Designing an antibody Fv against a Chloroflexota XRE family regulator

The target is an XRE family transcriptional regulator from Chloroflexota, or possibly one domain of it: MRARLTERETNDLVFELEERKYGRRFTSMELAQKANVSLDDVNRVENQIPIEDAQVVGRIARALGVRPELLRKIAGCEEMSNDELNQLHACLRQPEGEAAPECAQIGLG

The starting Fv has a heavy chain (HC) and a light chain (LC): VH: EVQLVESGGGLVRPGRSLRLSCTVSGFTPNFPAMSWVRQAPGKGLEWISFIRSKSDGGTKEYAASVKGRFTISRDDSKNIAYLQMNSLKTEDTAVYYCTRAKKIRGSDFYYYYLYVWGQGTTVTVSS VL: DIQMTQSPSSLSASVGDRVTITCRTSQDIGYILAWYQQKPGKAPKLLIFDADSLETGVPSRFSGSGSGTVFTLTISSLQPEDFAAYYCQQAGNFPWTFGQGTRLEIK

The two are predicted to dock like this:
């Protein structure tokens, strides 16, 4: 079954990606600084508002350690299957750099 | 693009009730936190009510001037926010704006800004 | 409740001028402050949030600064379409409160 993520699921995944890559949760401003984007750009991801600028999406995705295509799904702008979501959660329990090859297939770096 | 359209305004006598609706259209994968802000003729803006998203528990906040008389609510299946206004007073005469909030992560708490506004609906309370 | 006092309450300026509007708060609100523009007969529009962050689509001639109890909105080169009322709002504590507004008229 494919569905868009809820606001809570989006926010929880962003937090989990930050914890995985940096060992802590960021404020919105800290993520914007890390990604070298505006605060409004980060707020769009967290509030599930589409971002038209592919470079901005790419910068946030890089900061969170995901491919841009996965970021769009995490932000609720594209649908994600239950299988994709379950696999993403399984992959996020693995440390960055130690994840199985199938995790790269879903867009987790 | 998300659009907000308020309805339900009109002329009523003091002590009566009105229900305002705010219909959200456009791309909105989830129904977010919503707020009502009013503006009396020739006056500034006054925040009056706020309701959090369903994911955040749907909790409500009110300005003292309306608490106990007004009730904010939401119907997530229809993407509609409501403002039930009871015991209306002449002081409630205003344009009522529905607003969509965006949520921001602070260090210890979430906070909000009102980033989309409807065109407003006019409520006139006159004897 | 946190009182928000804007100055000036009204202002006339020419196209091309630099305009500054000040918002003072009765309590320290950190940086959780927004600025709104409202043109006659229209709904308010968010310009700036978190004191200095520009909302998408807002022209770069608008900027904000400040923290604590004093905040400013600056228009670096005033344009004819900037004729409007401007409001500050604190968003850190309920009840959320707005300044009384500043009416900007273009000479």
């Amino acid at each position: 079954m494919r569905a868009r993520l809820t606001e809570r699921e989006t926010n929880d995944l962003v937090f989990e990606l930050e914890e995985r890559k940096y060992g802590r949760r960021f404020t919105s401003m800290e993520l914007a600084q890390k990604a070298n984007v505006s605060l409004d750009d980060v707020n769009r991801v967290e509030n599930q508002i589409p971002i038209e600028d592919a470079q901005v999406v790419g910068r946030i995705a890089r900061a969170l350690g995901v491919r841009p295509e996965l970021l769009r799904k995490i932000a609720g702008c594209e649908e994600m299957s239950n299988d994709e979501l379950n696999q993403l959660h399984a992959c996020l329990r693995q440390p960055e750099g130690e994840a199985a090859p199938e995790c790269a297939q879903i867009g987790l770096g | 693009e998300v659009q907000l359209v308020e309805s339900g305004g009109g002329l009523v006598r003091p002590g009566r009730s009105l229900r305002l609706s705010c219909t959200v259209s456009g791309f909105t994968p989830n129904f977010p936190a919503m707020s009502w802000v009013r503006q009396a003729p020739g006056k500034g803006l006054e925040w009056i009510s706020f309701i959090r998203s369903k994911s955040d528990g749907g909790t409500k906040e009110y300005a003292a001037s309306v608490k106990g008389r007004f009730t904010i609510s939401r119907d997530d299946s229809k993407n509609i926010a409501y403002l039930q206004m009871n015991s209306l007073k002449t002081e409630d005469t205003a344009v009522y704006y529905c607003t969509r909030a965006k949520k921001i992560r602070g260090s210890d708490f979430y906070y909000y800004y009102l980033y989309v506004w409807g065109q407003g609906t006019t409520v006139t309370v006159s004897s | 409740d946190i009182q928000m006092t804007q100055s000036p309450s009204s202002l006339s300026a020419s196209v091309g001028d630099r305009v500054t509007i000040t918002c003072r708060t009765s309590q320290d609100i950190g940086y959780i402050l927004a600025w709104y523009q409202q043109k006659p007969g229209k709904a308010p529009k968010l310009l700036i949030f978190d004191a200095d962050s520009l909302e998408t689509g807002v022209p770069s001639r608008f900027s904000g600064s400040g923290s604590g109890t004093v905040f400013t909105l600056t228009i670096s080169s005033l344009q004819p379409e900037d004729f409007a009322a401007y409001y500050c709002q604190q968003a850190g504590n309920f009840p959320w409160t707005f300044g009384q507004g500043t009416r900007l008229e273009i000479k």

Numbering is sequential along each chain, and residues without an HC or LC prefix belong to the target. The site is largely helical and polar. HC Phe27 and HC Pro29 rest against target loops around Arg4, Gln48 and Pro50, HC Arg105 forms salt bridges with Glu18 and Glu46, and the LC covers Leu39 and Asp40. All structures and outcomes here come from computer modelling, so they are plausible but experimentally untested. Each mutant is compared with its parent, the best design so far.

What happens on changing HC serine 55 to leucine and HC isoleucine 104 to phenylalanine? The modelled interface deteriorates sharply. In the parent, HC Ser55 grazes Thr6, Glu7 and Arg8, while HC Ile104 lies against Asn43. Larger hydrophobic groups may suit these polar surroundings poorly, but the mutant cannot be placed reliably, so its contacts are unknown.

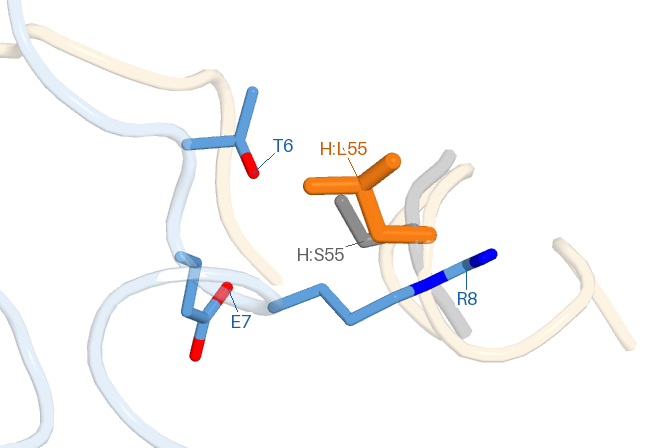
HC serine 55 (gray) to leucine (orange), with target Thr6, Glu7 and Arg8 (blue). Here and below, any dashes link polar atoms that lie close in one sampled model; the discussion ignores those that don't recur across predictions.

How does HC serine 55 to glutamate fare with HC tyrosine 115 to arginine? Predicted affinity decreases greatly. Glutamate might repel Glu7, and arginine replaces a ring that rests on hydrophobic Ile49. Either could matter, but no dependable model of the complex emerges.

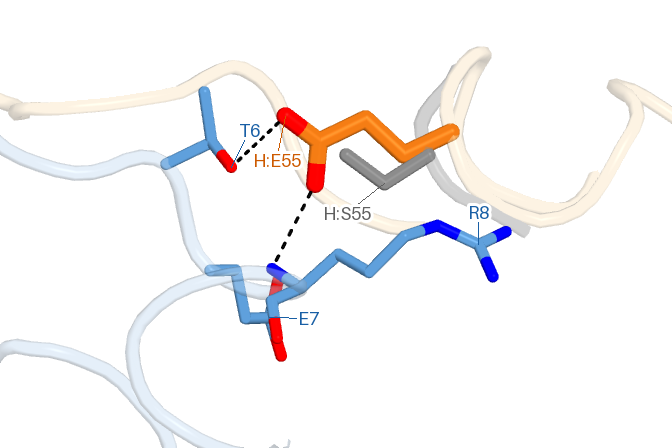
HC serine 55 to glutamate, with target Thr6, Glu7 and Arg8.

What of HC alanine 33 to proline together with LC glutamate 55 to lysine? The modelled interface improves, and this mutant becomes the parent. LC Glu55 sits near Asp40, so replacing it plausibly relieves repulsion, although the lysine only brushes that aspartate. HC Pro33 makes a faint new contact with Glu7. Elsewhere, HC Arg100 gains a hydrogen bond to the Asn47 backbone and HC Lys102 one to Asn43, while HC Lys103 loses its salt bridge to Glu7. Neither change can take the credit alone.

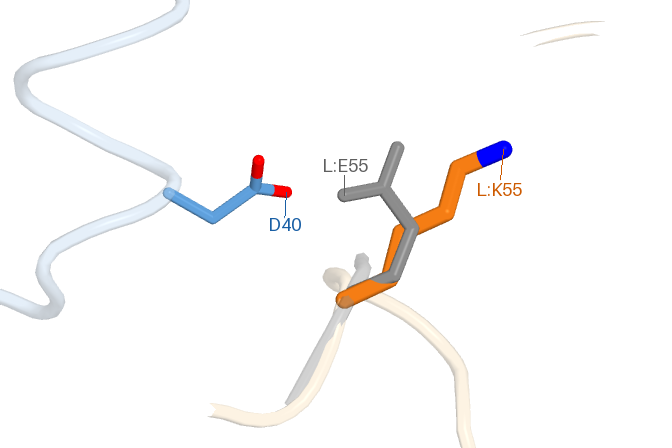
LC glutamate 55 to lysine, with target Asp40.

What follows from LC lysine 55 to glycine? The change is predicted to be harmless, with no gain, and lysine stays. The light touch on Asp40 disappears. A positive charge therefore seems unnecessary in this CDR-L2 position, where any benefit may come from removing the acid.

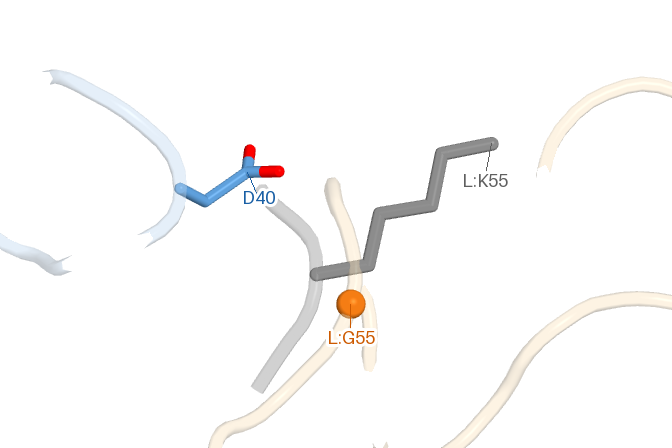
LC lysine 55 to glycine, with target Asp40.

How do HC lysine 103 to methionine and LC glycine 92 to tyrosine compare with the parent? Together they are computed to be unfavorable. HC residue 103 keeps its hydrogen bond to Asn47, made through its own backbone, and LC residue 92 has no stable target contact in either form. The contacts do not explain the decline.

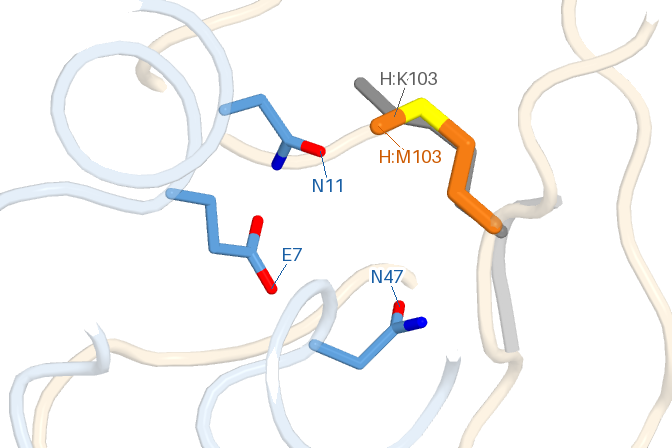
HC lysine 103 to methionine, with target Glu7, Asn11 and Asn47.

What about HC lysine 103 to glutamine with LC threonine 56 to tyrosine? Predicted affinity decreases. Both positions keep their backbone hydrogen bonds, to Asn47 and Asp40 respectively, but the side-chain bond from LC Thr56 to Asp40 is lost. Tyrosine probably holds its hydroxyl too far out to replace it. Removing the charge of HC Lys103, as the previous mutant also does, may contribute.

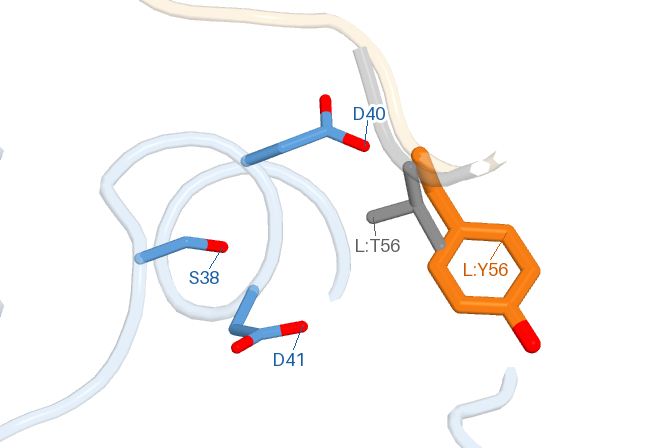
LC threonine 56 to tyrosine, with target Ser38, Asp40 and Asp41.

What comes of HC proline 29 to aspartate plus HC serine 53 to phenylalanine? The pair is predicted to be severely damaging. In the parent, HC Pro29 nestles against Arg4, Gln48 and Gly76, and HC Ser53 skims Glu7. Losing proline may loosen CDR-H1 and phenylalanine may crowd the glutamate, though the mutant's position on the target is too uncertain to tell.

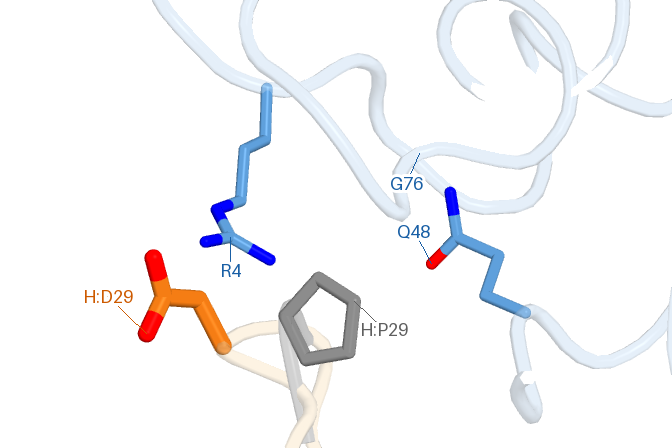
HC proline 29 to aspartate, with target Arg4, Gln48 and Gly76.

What does HC lysine 102 to tyrosine do? Predicted affinity increases greatly, and the change is carried forward. This CDR-H3 lysine has a salt bridge to Asp40 and a hydrogen bond to Asn43. Tyrosine gives up both, keeps the packing against Asn43 and Asn47, and reaches Ile49. An uncharged group may fit better because burying a charge can cost more than a salt bridge repays. HC Glu1 also gains a salt bridge to Arg44, and HC Ser55 a hydrogen bond to the Arg8 backbone.

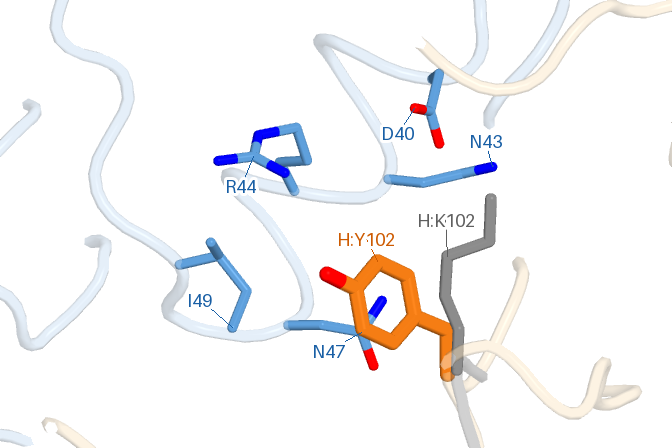
HC lysine 102 to tyrosine, with target Asp40, Asn43, Asn47 and Ile49.

What is the effect of HC phenylalanine 27 to methionine with HC glycine 106 to leucine? It is computed to be strongly unfavorable. The phenylalanine lies against Arg4, Pro50 and Cys77, and methionine holds none of these contacts. HC Leu106 presses on Thr27, which glycine only grazes. The missing ring is a likely cause, but bulk beside HC Arg105 could also strain CDR-H3.

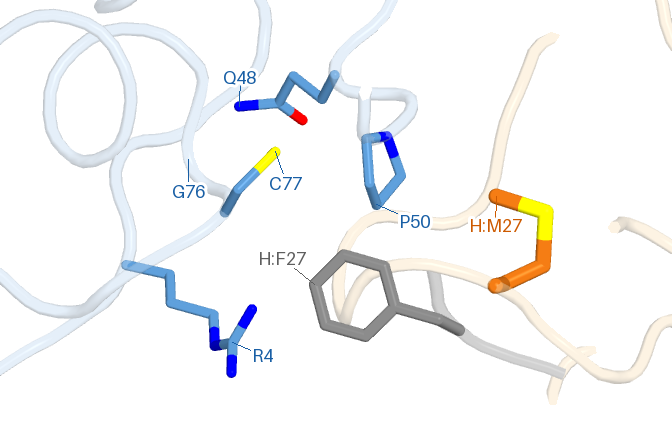
HC phenylalanine 27 to methionine, with target Arg4, Pro50 and Cys77.

How does HC tyrosine 102 to phenylalanine turn out? Predicted affinity is essentially unchanged, and the parent keeps tyrosine. Phenylalanine covers the same Asn43, Asn47 and Ile49 and adds Arg44, so the hydroxyl appears dispensable.

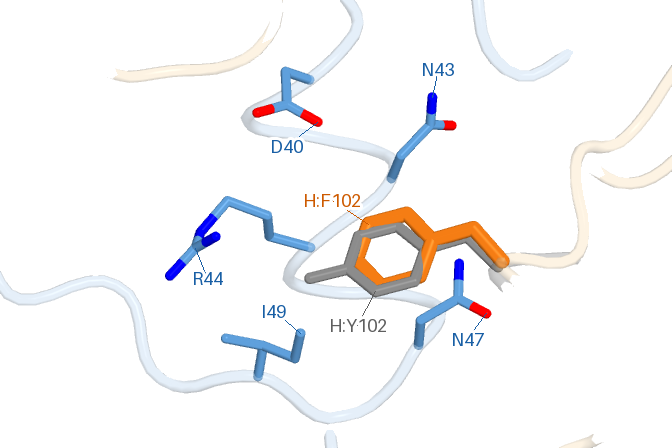
HC tyrosine 102 to phenylalanine, with target Asn43, Arg44, Asn47 and Ile49.

What results from HC phenylalanine 27 to tyrosine and HC glycine 106 to alanine? The modelled interface deteriorates. Tyrosine stays against Pro50 and Cys77, trades packing on Arg4 for a hydrogen bond, and bonds to the Gly76 backbone. Alanine, like glycine, hardly meets Thr27. The new bonds may not repay stripping water from the hydroxyl, or the loop may need glycine's flexibility.

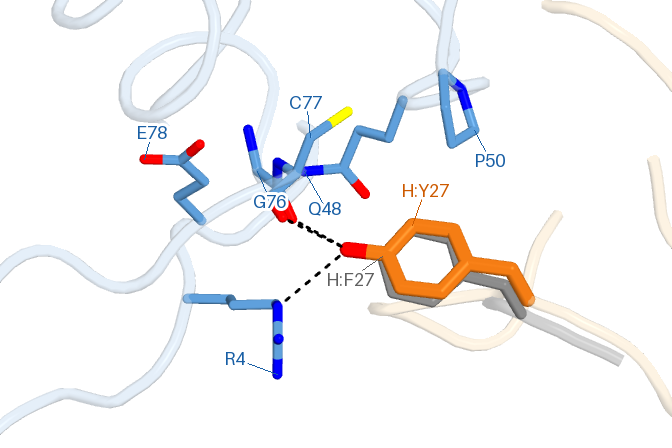
HC phenylalanine 27 to tyrosine, with target Arg4, Pro50, Gly76 and Cys77.

And if HC phenylalanine 27 to tyrosine comes with HC tyrosine 110 to serine? This combination is predicted to be very harmful. HC Tyr27 retains the ring's packing and adds hydrogen bonds to Arg4 and the backbones of Gly76 and Cys77. HC Ser110, however, loses the tyrosine's contact with Phe15. The steeper decline than in the previous mutant suggests that this aromatic contact matters, although neither change is tested alone.

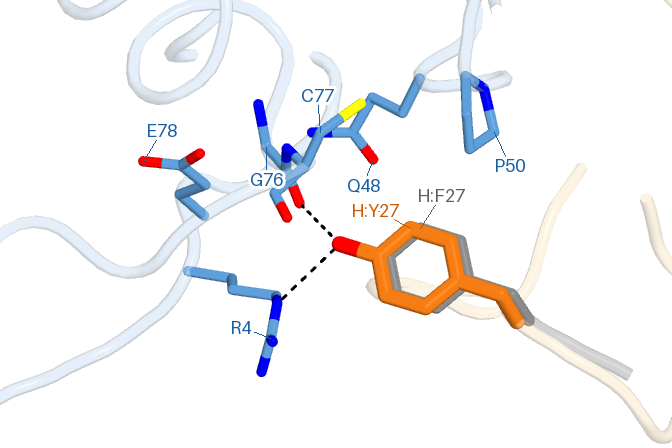
HC phenylalanine 27 to tyrosine, near target Arg4, Pro50, Gly76 and Cys77.

Where do HC tyrosine 102 to aspartate and HC tyrosine 115 to proline lead? Predicted affinity decreases. Aspartate touches Asn47 but loses Asn43 and Ile49, and it brings a negative charge toward Asp40. Proline forfeits the hydrogen bonds of HC Tyr115 to Asp40 and Asn43. A new salt bridge between LC Lys55 and Asp40 apparently does not make up the difference.

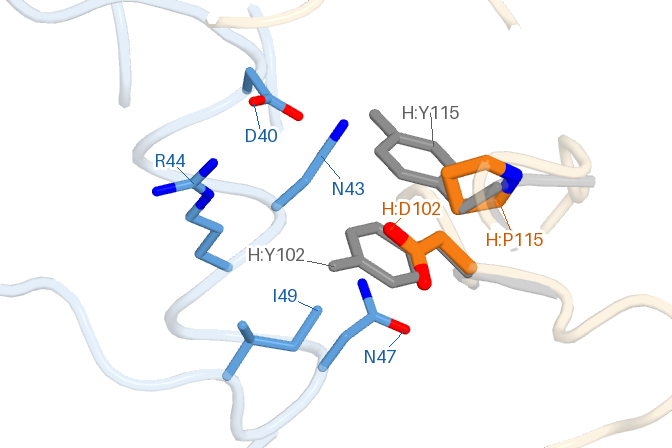
HC tyrosine 102 to aspartate and HC tyrosine 115 to proline, with target Asp40, Asn43, Asn47 and Ile49.

How does the design respond to HC arginine 100 to aspartate? Its modelled interface deteriorates greatly. Arginine donates a hydrogen bond to the Asn47 backbone, whereas the short, acidic replacement makes no lasting target contact. The bond from HC Ser55 to Arg8 also goes. This single change suggests that arginine's reach, its charge or both are important at the base of CDR-H3.

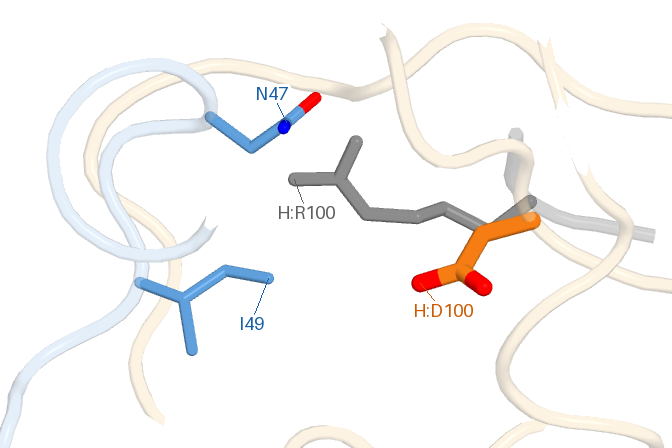
HC arginine 100 to aspartate, with target Asn47 and Ile49.

What happens with HC phenylalanine 31 to leucine and HC tyrosine 102 to threonine? The pair is predicted to be advantageous and gives the new parent. Threonine lets go of Ile49 but still fits against Asn43 and Asn47, and it hydrogen bonds to Asn43 without carrying a charge. A ring is thus apparently optional here. HC Arg100 loses its bond to Asn47. HC residue 31 has no stable target contact before or after, but it could reshape CDR-H1, so the gain belongs to the pair.

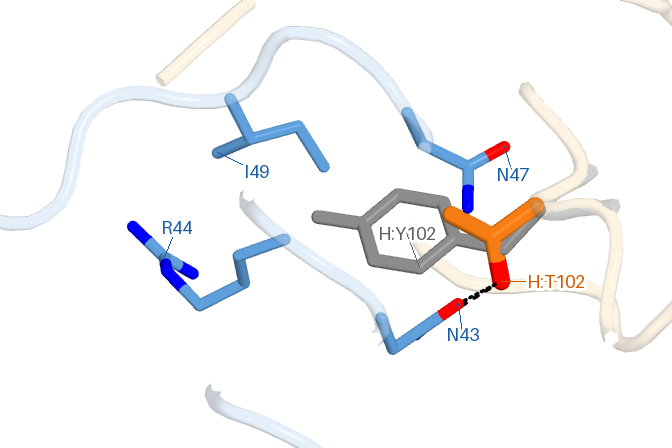
HC tyrosine 102 to threonine, with target Asn43, Arg44, Asn47 and Ile49.

What does HC asparagine 30 to tryptophan bring? It is predicted to be tolerated without benefit, so asparagine remains. Tryptophan keeps a hydrogen bond to the Leu5 backbone, adds one to the Arg4 backbone and lies along Leu5 and Thr6, but loses the bond to Gln48. Gains and losses seem to cancel.

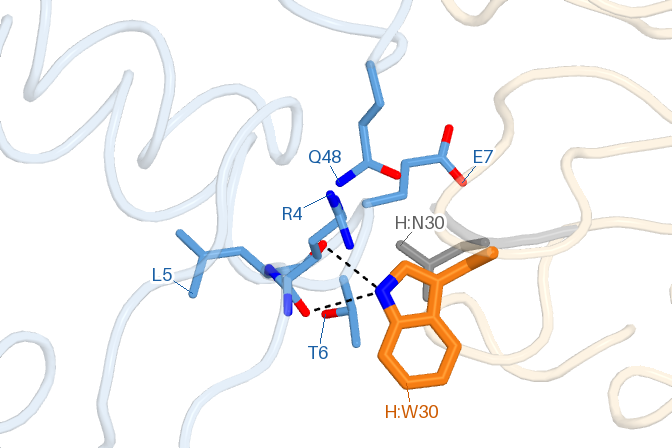
HC asparagine 30 to tryptophan, with target Arg4, Leu5, Thr6 and Gln48.

How does HC proline 33 to glutamine fare? Predicted affinity stays about level, and the parent is retained. Glutamine exchanges a glancing contact with Glu7 for a hydrogen bond to Asn47. Meanwhile HC Tyr110 comes away from Phe15, which may offset the new bond.

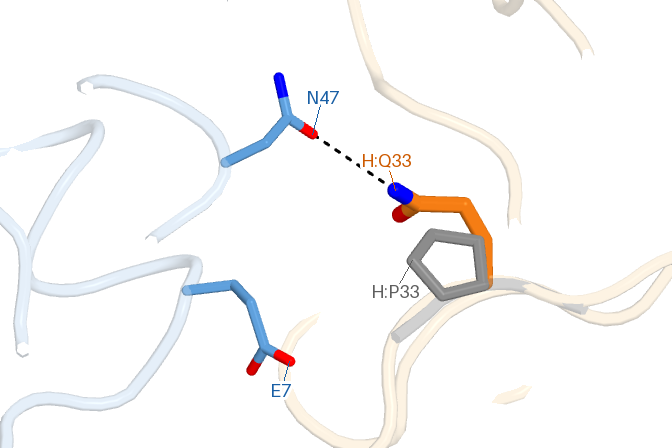
HC proline 33 to glutamine, with target Glu7 and Asn47.

The best design overall carries HC phenylalanine 31 to leucine, HC alanine 33 to proline, HC lysine 102 to threonine and LC glutamate 55 to lysine. Its interface is modelled with confidence and is computed to be far more favorable than the starting one.

Its sequence is: VH: EVQLVESGGGLVRPGRSLRLSCTVSGFTPNLPPMSWVRQAPGKGLEWISFIRSKSDGGTKEYAASVKGRFTISRDDSKNIAYLQMNSLKTEDTAVYYCTRATKIRGSDFYYYYLYVWGQGTTVTVSS VL: DIQMTQSPSSLSASVGDRVTITCRTSQDIGYILAWYQQKPGKAPKLLIFDADSLKTGVPSRFSGSGSGTVFTLTISSLQPEDFAAYYCQQAGNFPWTFGQGTRLEIK

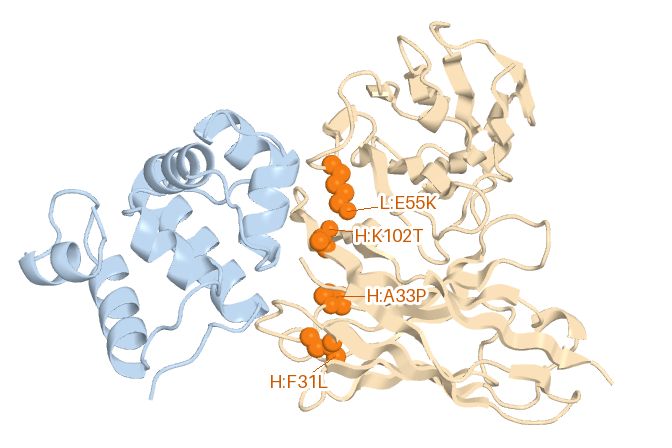
The whole final complex, with the target pale blue, the binder pale orange and side chains that differ from the start as orange spheres.

Against this target, the predictions favor an interface built around CDR-H3. HC Arg105 supplies a positive charge for Glu18 and Glu46, although no mutant tests it. HC position 102 does best with an uncharged side chain against Asn43 and Asn47, whether threonine or an aromatic ring. Arginine is favored at HC 100, near Asn47 and Ile49. Evidence from paired changes supports keeping HC Phe27 on Arg4 and Pro50, HC Pro29 beside it, HC Tyr110 on Phe15, and the hydroxyls of HC Tyr115 and LC Thr56 at Asp40. HC positions 30 and 33 allow some variety, and LC 55 accepts lysine or glycine.

The predictions argue against aspartate at HC 100 and, less directly, against acids near Asp40, bulky groups at HC 53 and HC 55, and replacing HC Lys103 or HC Gly106. They favor preserving close packing over simply adding hydrogen bonds or salt bridges.